# Side-chain swaps in a minibinder against an S100-Z-like protein

The binder covered a largely helical surface of the S100-Z-like protein from Pseudophryne corroboree, where aliphatic and aromatic side chains lay among charged ones and beside a proline-containing loop. All structures and binding outcomes were computed, and none was measured.

Target sequence: MPTQLETALEEMIAVFYEFSKQEGNQNLLTKGELQKLLQEELKLPEWTQKDPSYVDIILKTVDENKDGQVSFEEYAKLVSRLIQSYHDFNQ

Starting binder, 90 residues: MKEIIEELRKNPLSEAGEAAKGNPELRRELLFEFFILYRAGIDYDKEAGKGVISDDYKKEKYKKIVKSILKKLAKISPKYSKIYEELLKQ

A model of the two together, with the target as the first chain:
Amino acid sequence: MPTQLETALEEMIAVFYEFSKQEGNQNLLTKGELQKLLQEELKLPEWTQKDPSYVDIILKTVDENKDGQVSFEEYAKLVSRLIQSYHDFNQ
Amino acid sequence: MKEIIEELRKNPLSEAGEAAKGNPELRRELLFEFFILYRAGIDYDKEAGKGVISDDYKKEKYKKIVKSILKKLAKISPKYSKIYEELLKQ
């Protein structure tokens, strides 16, 4: 039986591929796939539905090779920064 | 705008968390908006340290996020209500 941490890790990995497999290269998130992932998994403020400019900000911080797509490695860095923000907010 | 961003960065998560205490949906939205601002703020600080502010596209994105944060905080704090009104005049 997986541990609580193992389950959380497996679910974060599964979320990436759920969105990356929809179009193009199934191992990379396009900008549109990243936007869908964020909108569906994080319950974002209402303005984000009509103004996707926040996606460009996030993409710039995680897209290290600047190809406009997000690898799993880059997604993992994004998740790490989200965890840190949630941790800091609860202090 | 630069001064407003600097003020929000001093203690943004703890101040927002305290101001929104008891309202979990407001806290979730502020957390995400501060996450975006913090990542954008980090990029801004890196470029400001080099004496270069990134292109106008970044400035417009930051303005929208700051406006959204201030609008939410203005409802629960007179300090941010004054700052939000000043932003709207720009």

Each candidate was compared with the incumbent, the best design up to that point. All swaps were in the binder, and residues of its partner are labelled "target".

## E25K, R27H, R39E

E25 had no stable contact, R27 lay against target F89, and R39 grazed target R81. The candidate scored above the starting design and became the incumbent.

H27 kept the F89 contact and added a hydrogen bond to target N90, while K25 stayed unengaged. E39 formed a hydrogen bond with target T61 and a salt bridge with R81. Replacing like charges with an attractive pair probably helped.

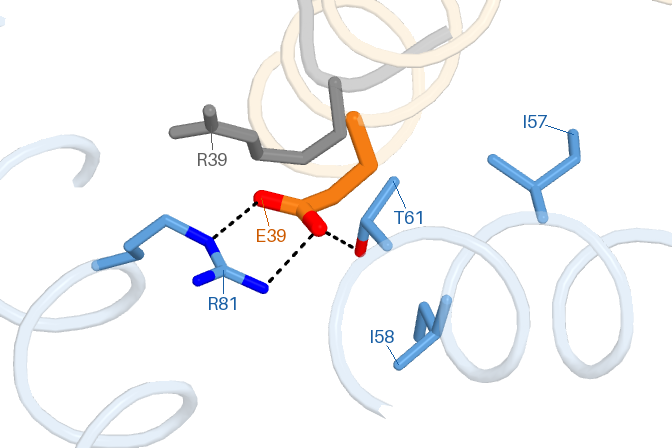
R39E near target T61 and R81, with the old side chain gray, the new one orange and target residues blue. The close-ups each come from a single predicted structure, whose polar contacts are dashed; a bond that most other predictions lack is treated as absent in the text.

## F35E, K46S, K61R

F35 sat among target I58, L78, R81, L82 and S85. K46 brushed target K60 and T61, and K61 had no stable contact. This candidate fell far behind in the prediction.

No reliable pose emerged. The likeliest cause was a carboxylate replacing the ring in a mostly nonpolar pocket.

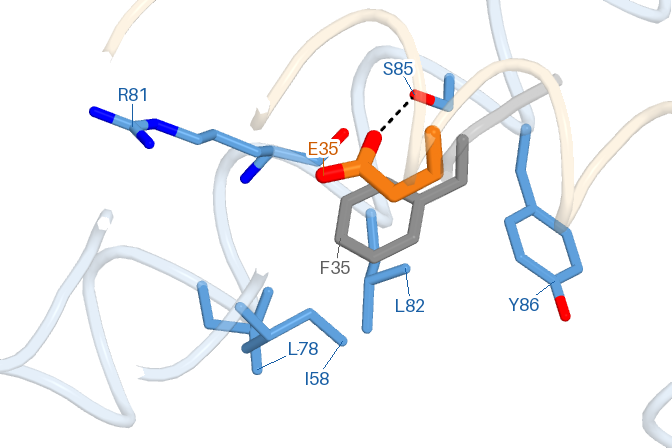
F35E with target I58, L78, R81 and L82.

## E39D, D43W, S68D

E39 bonded to target T61 and R81, D43 rested on target K60, and S68 skimmed target W47. The swaps were expected to reduce affinity and were dropped.

The binder adopted a different pose, with D39 against target I57 and salt-bridged to K60. Neither W43 nor D68 held a contact. The shorter acid may have been unable to span T61 and R81.

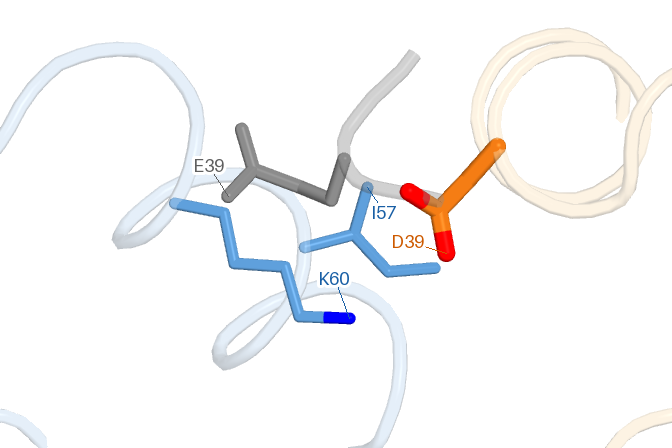
E39D with target I57 and K60, the old binder overlaid on the new pose.

## E33D, Y38R, I42E, D43I

E33 touched target P45 and hydrogen-bonded to target W47, while Y38 grazed target R81. I42 lay on target T61, and D43 on target K60. The candidate scored far above the incumbent and replaced it.

D33 preserved the old contacts. R38 formed a salt bridge with target D88, E42 formed one with R81, and I43 covered both K60 and T61. Complementary charges beside a wider nonpolar contact plausibly explained the gain, though no swap was isolated.

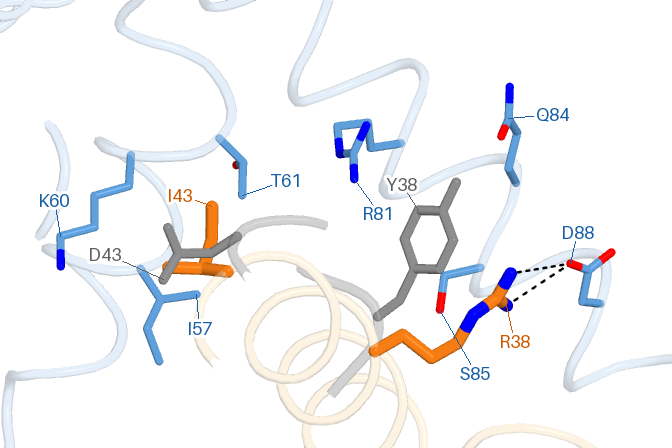
D43I and Y38R with target K60, T61, R81 and D88.

## R28M, F35M, E39L, E47N

R28 leaned on target K43, F35 filled its pocket, E39 held target T61 and R81, and E47 paired with target K60. The candidate came out far behind in the prediction.

It could not be placed with confidence. Methionine lacks the flat ring of phenylalanine, and the swaps at 39 and 47 removed salt-bridging acids, so several losses may have combined.

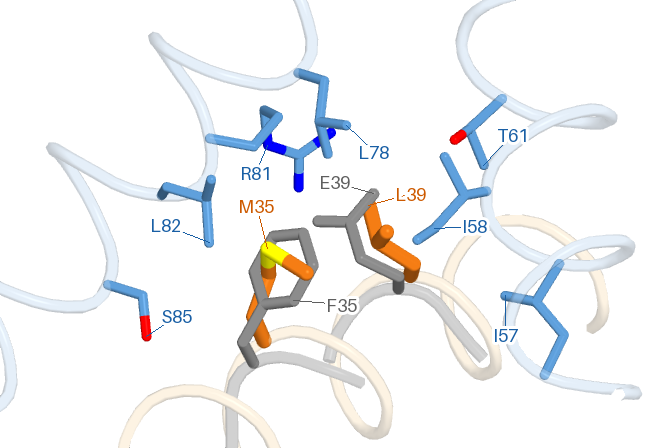
F35M and E39L with target I58, T61, R81 and L82.

## R28P, F35K, I43L, Y44D

R28 contacted target K43, F35 occupied the pocket, I43 covered target K60 and T61, and Y44 brushed target I57. A large reduction in affinity was predicted.

The model found no dependable pose. Lysine would have put a positive charge in the pocket beside target R81, and proline may have disrupted the binder's third helix.

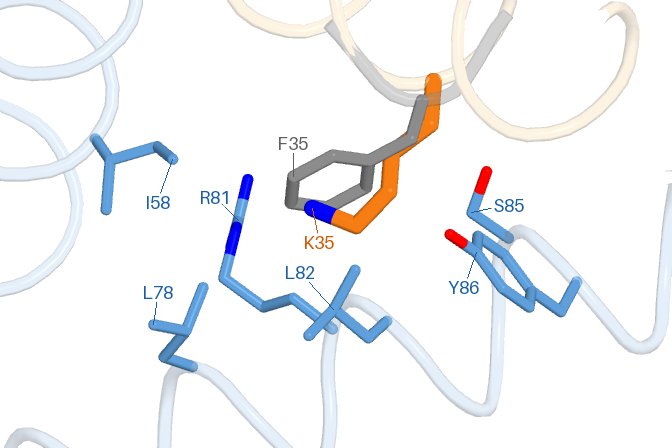
F35K with target L78, R81 and L82, the variant overlaid on the earlier design's pose.

## L31I, F34W, I43V

L31 touched target Y86 and F89, F34 also touched F89, and I43 spanned target K60 and T61. The candidate scored below the incumbent.

I31 and W34 kept the same partners, but the smaller V43 reached only K60, and binder I36 lost target I57. Thinner packing along this target helix was a likely cost.

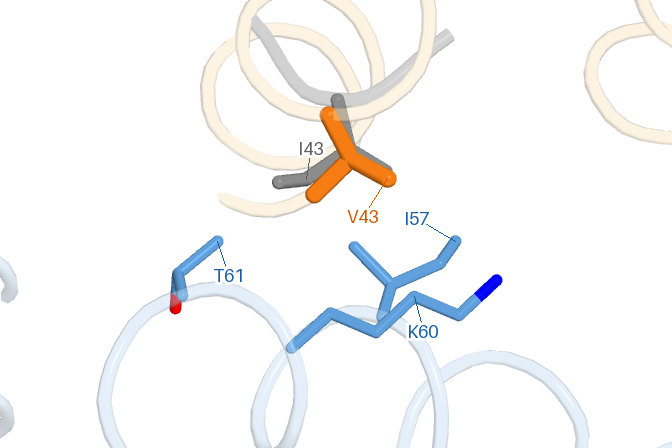
I43V with target I57, K60 and T61.

## L26I, A40L, K58F, Y62F

A40 lay against target I57, whereas L26, K58 and Y62 had no stable contacts. These swaps were expected to enhance affinity and were carried forward.

Only L40 touched the target, still at I57, which its larger nonpolar side chain may have covered better. Elsewhere, binder E29, R38 and E47 gained packing against target P45, S85 and K60, respectively.

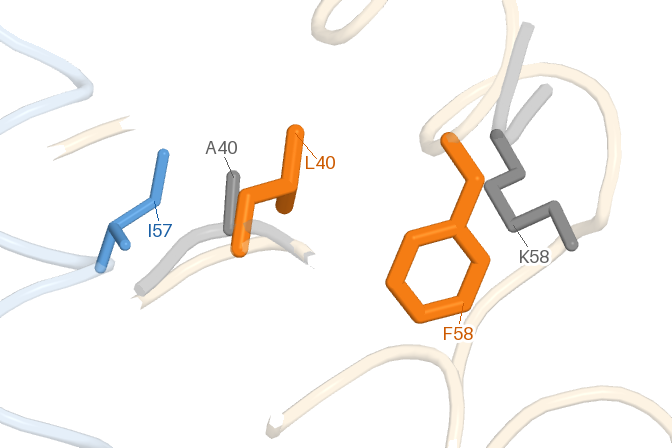
A40L and K58F with target I57.

## L13M, R28W, E29D, L40W

L13 rested on target D88 and F89, R28 on target K43, and L40 on target I57. E29 touched target P45 and K43, forming a salt bridge with the latter. The prediction put this candidate behind.

M13 additionally reached target Q91, and both tryptophans kept the old partners. The shorter D29 retained the salt bridge but lost its packing, and binder E47 stopped packing against target K60. Those losses may have outweighed the new contact.

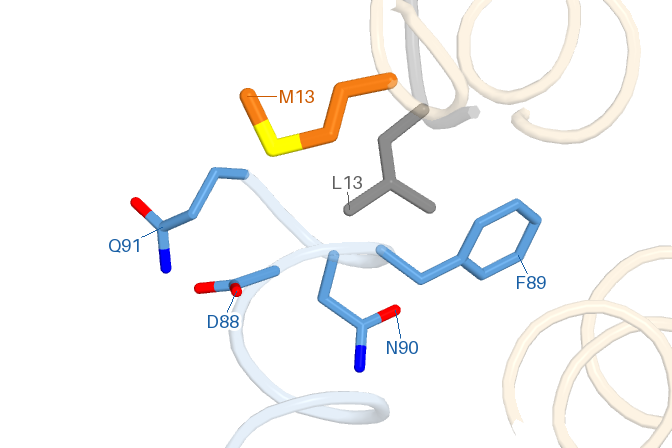
L13M with target D88, F89 and Q91.

## A16L, L30F, L31I, L40F

A16 had no stable contact. L30 touched target F89, L31 touched target Y86 and F89, and L40 touched target I57. The resulting design scored far below the incumbent.

L16 reached F89, I31 added target S85, and F40 stayed on I57, but F30 disengaged. Binder H27 lost its hydrogen bond to target N90, and binder E29 lost packing against target K43 and P45. Reshaping the cluster around F89 may have unsettled these neighbors.

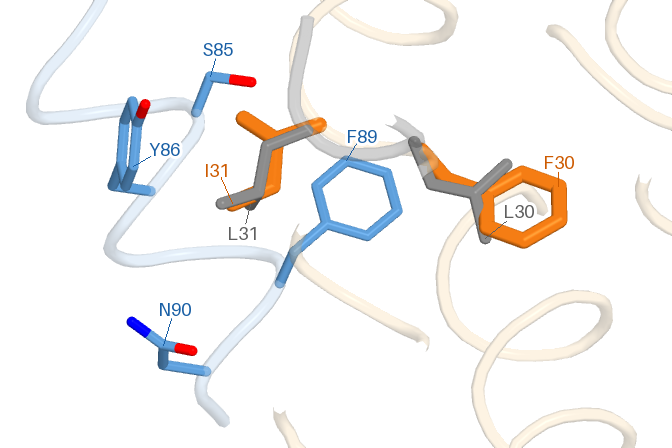
L31I and L30F with target S85, Y86 and F89.

## E7Y, R28A, I83L, L87V

Of the original residues, only R28 had a stable contact, with target K43. The candidate came out ahead in the prediction and became the incumbent.

A28 still touched K43, and the other new residues remained off the interface. Binder S14 gained target Q91, while binder E29 stopped packing against K43. Removing a positive charge beside that lysine may have helped.

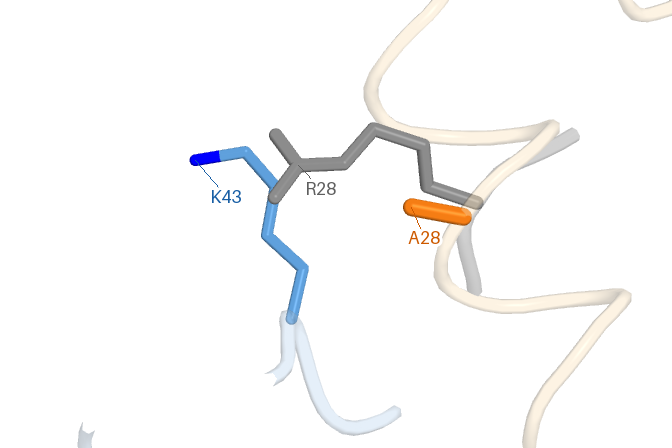
R28A with target K43.

## N23D, A28R, K59Y

A28 lay against target K43, while N23 and K59 had no stable contacts. Affinity was expected to fall, and the incumbent stayed.

R28 again touched K43, and D23 and Y59 stayed unengaged. Contacts shifted elsewhere, including the loss of binder S14 against target Q91. The result fitted repulsion between R28 and K43, although the companion swaps prevented a clean test.

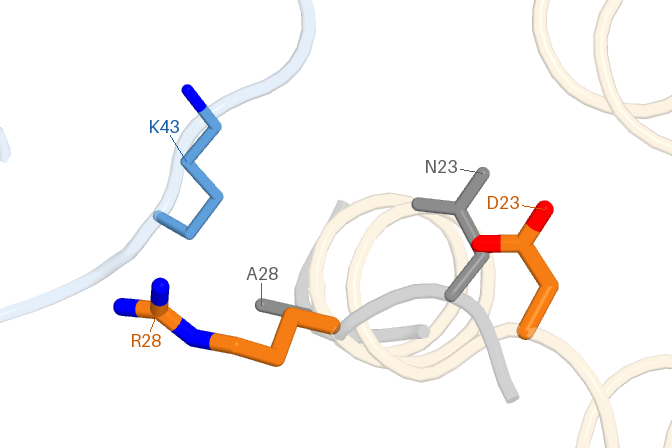
A28R and N23D with target K43.

## K21H, D33V, F35Y, E39F

K21 grazed target N90, D33 contacted target P45 and W47, F35 filled the pocket, and E39 held target T61 and R81. This combination scored far below the incumbent.

No trustworthy pose was obtained. Tyrosine may have forced a hydroxyl into the pocket, while V33 and F39 lacked the groups that had made polar bonds.

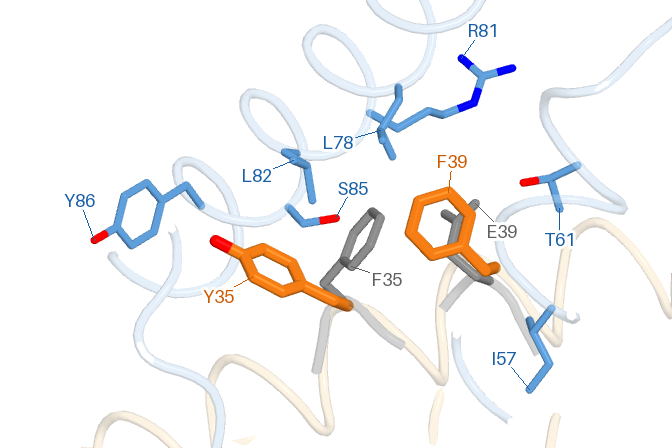
F35Y and E39F with target T61, L78, R81 and L82.

## D33N, F34E, I36L, I43V

D33 contacted target P45 and W47, and F34 lay on target F89. I36 touched target W47, Y54 and I58, and I43 covered target I57, K60 and T61. The swaps were expected to reduce affinity sharply.

N33, E34 and L36 kept the same partners, but V43 retained only K60. Valine again seemed too small, and glutamate was probably a poor substitute for a ring against F89.

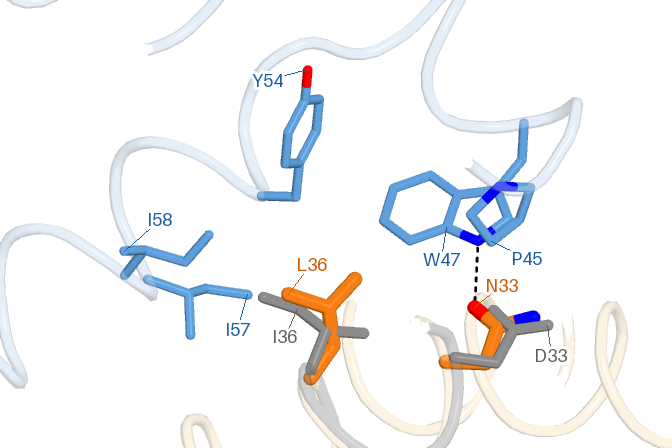
I36L and D33N with target P45, W47, Y54 and I58.

## L31F, F32Y, F35I, E39D

L31 touched target Y86 and F89, and F32 nestled among target L42, L44, P45 and Y54. F35 filled the pocket, and E39 held target T61 and R81. The candidate landed far behind in the prediction.

F31 added target S85, while Y32 left Y54 and hydrogen-bonded to Y86. I35 touched only S85, and D39 kept the R81 salt bridge but lost the T61 hydrogen bond. The vacated pocket was probably the main cost.

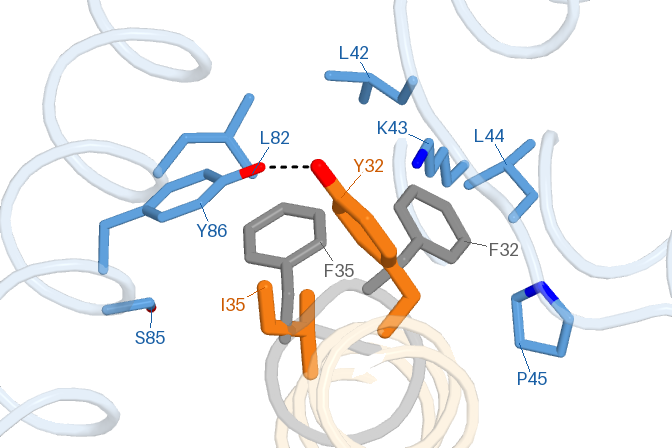
F32Y and F35I with target L42, P45, S85 and Y86.

## H27R, E39L, E42I

H27 hydrogen-bonded to target N90. E39 and E42 both formed salt bridges with target R81, and E39 also bonded to target T61. The candidate scored below the incumbent.

R27 kept the N90 bond and touched target F89. L39 rested on target I58 and T61, and I42 only skimmed R81. The new packing apparently did not compensate for the lost salt bridges.

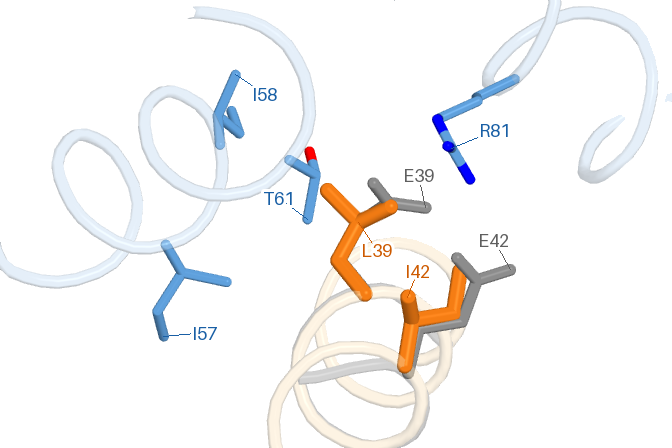
E39L and E42I with target I58, T61 and R81.

## Final design

The best design was the candidate that introduced E7Y, R28A, I83L and L87V. It also carried E25K, L26I, R27H, E33D, Y38R, R39E, A40L, I42E, D43I, K58F and Y62F. It scored far above the start, with a confidently predicted interface.

Final sequence: MKEIIEYLRKNPLSEAGEAAKGNPKIHAELLFDFFILRELGEIYDKEAGKGVISDDYFKEKFKKIVKSILKKLAKISPKYSKLYEEVLKQ

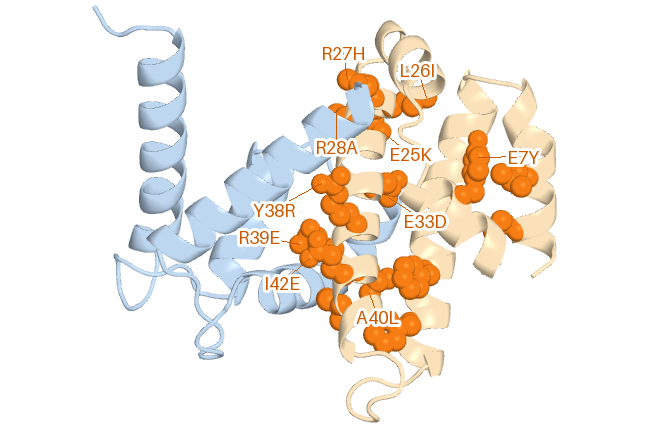
The final complex, with the target pale blue, the binder pale orange and side chains differing from the start as orange spheres.

## What the predictions favored for this target

The predictions favored a binder helix with a nonpolar center and matched charges alongside. Phenylalanine suited position 35, in the pocket lined by target I58, L78 and L82. Every candidate replacing it fell far behind, though always with other swaps. Binder F32 and I36 packed around target Y54, while L30, L31 and F34 gathered around target F89.

Around this center, the preferred design had glutamates at 39 and 42 for target R81, arginine at 38 for target D88, and hydrogen-bonding side chains at 27 and 33 for target N90 and W47. Leucine at 40 and isoleucine at 43 covered target I57, and lysines at 61 and 64 paired with target D51.

The comparisons argued against replacing F35, shortening or neutralizing E39, shrinking I43 to valine, and placing positive charge directly opposite target R81 or, less certainly, target K43.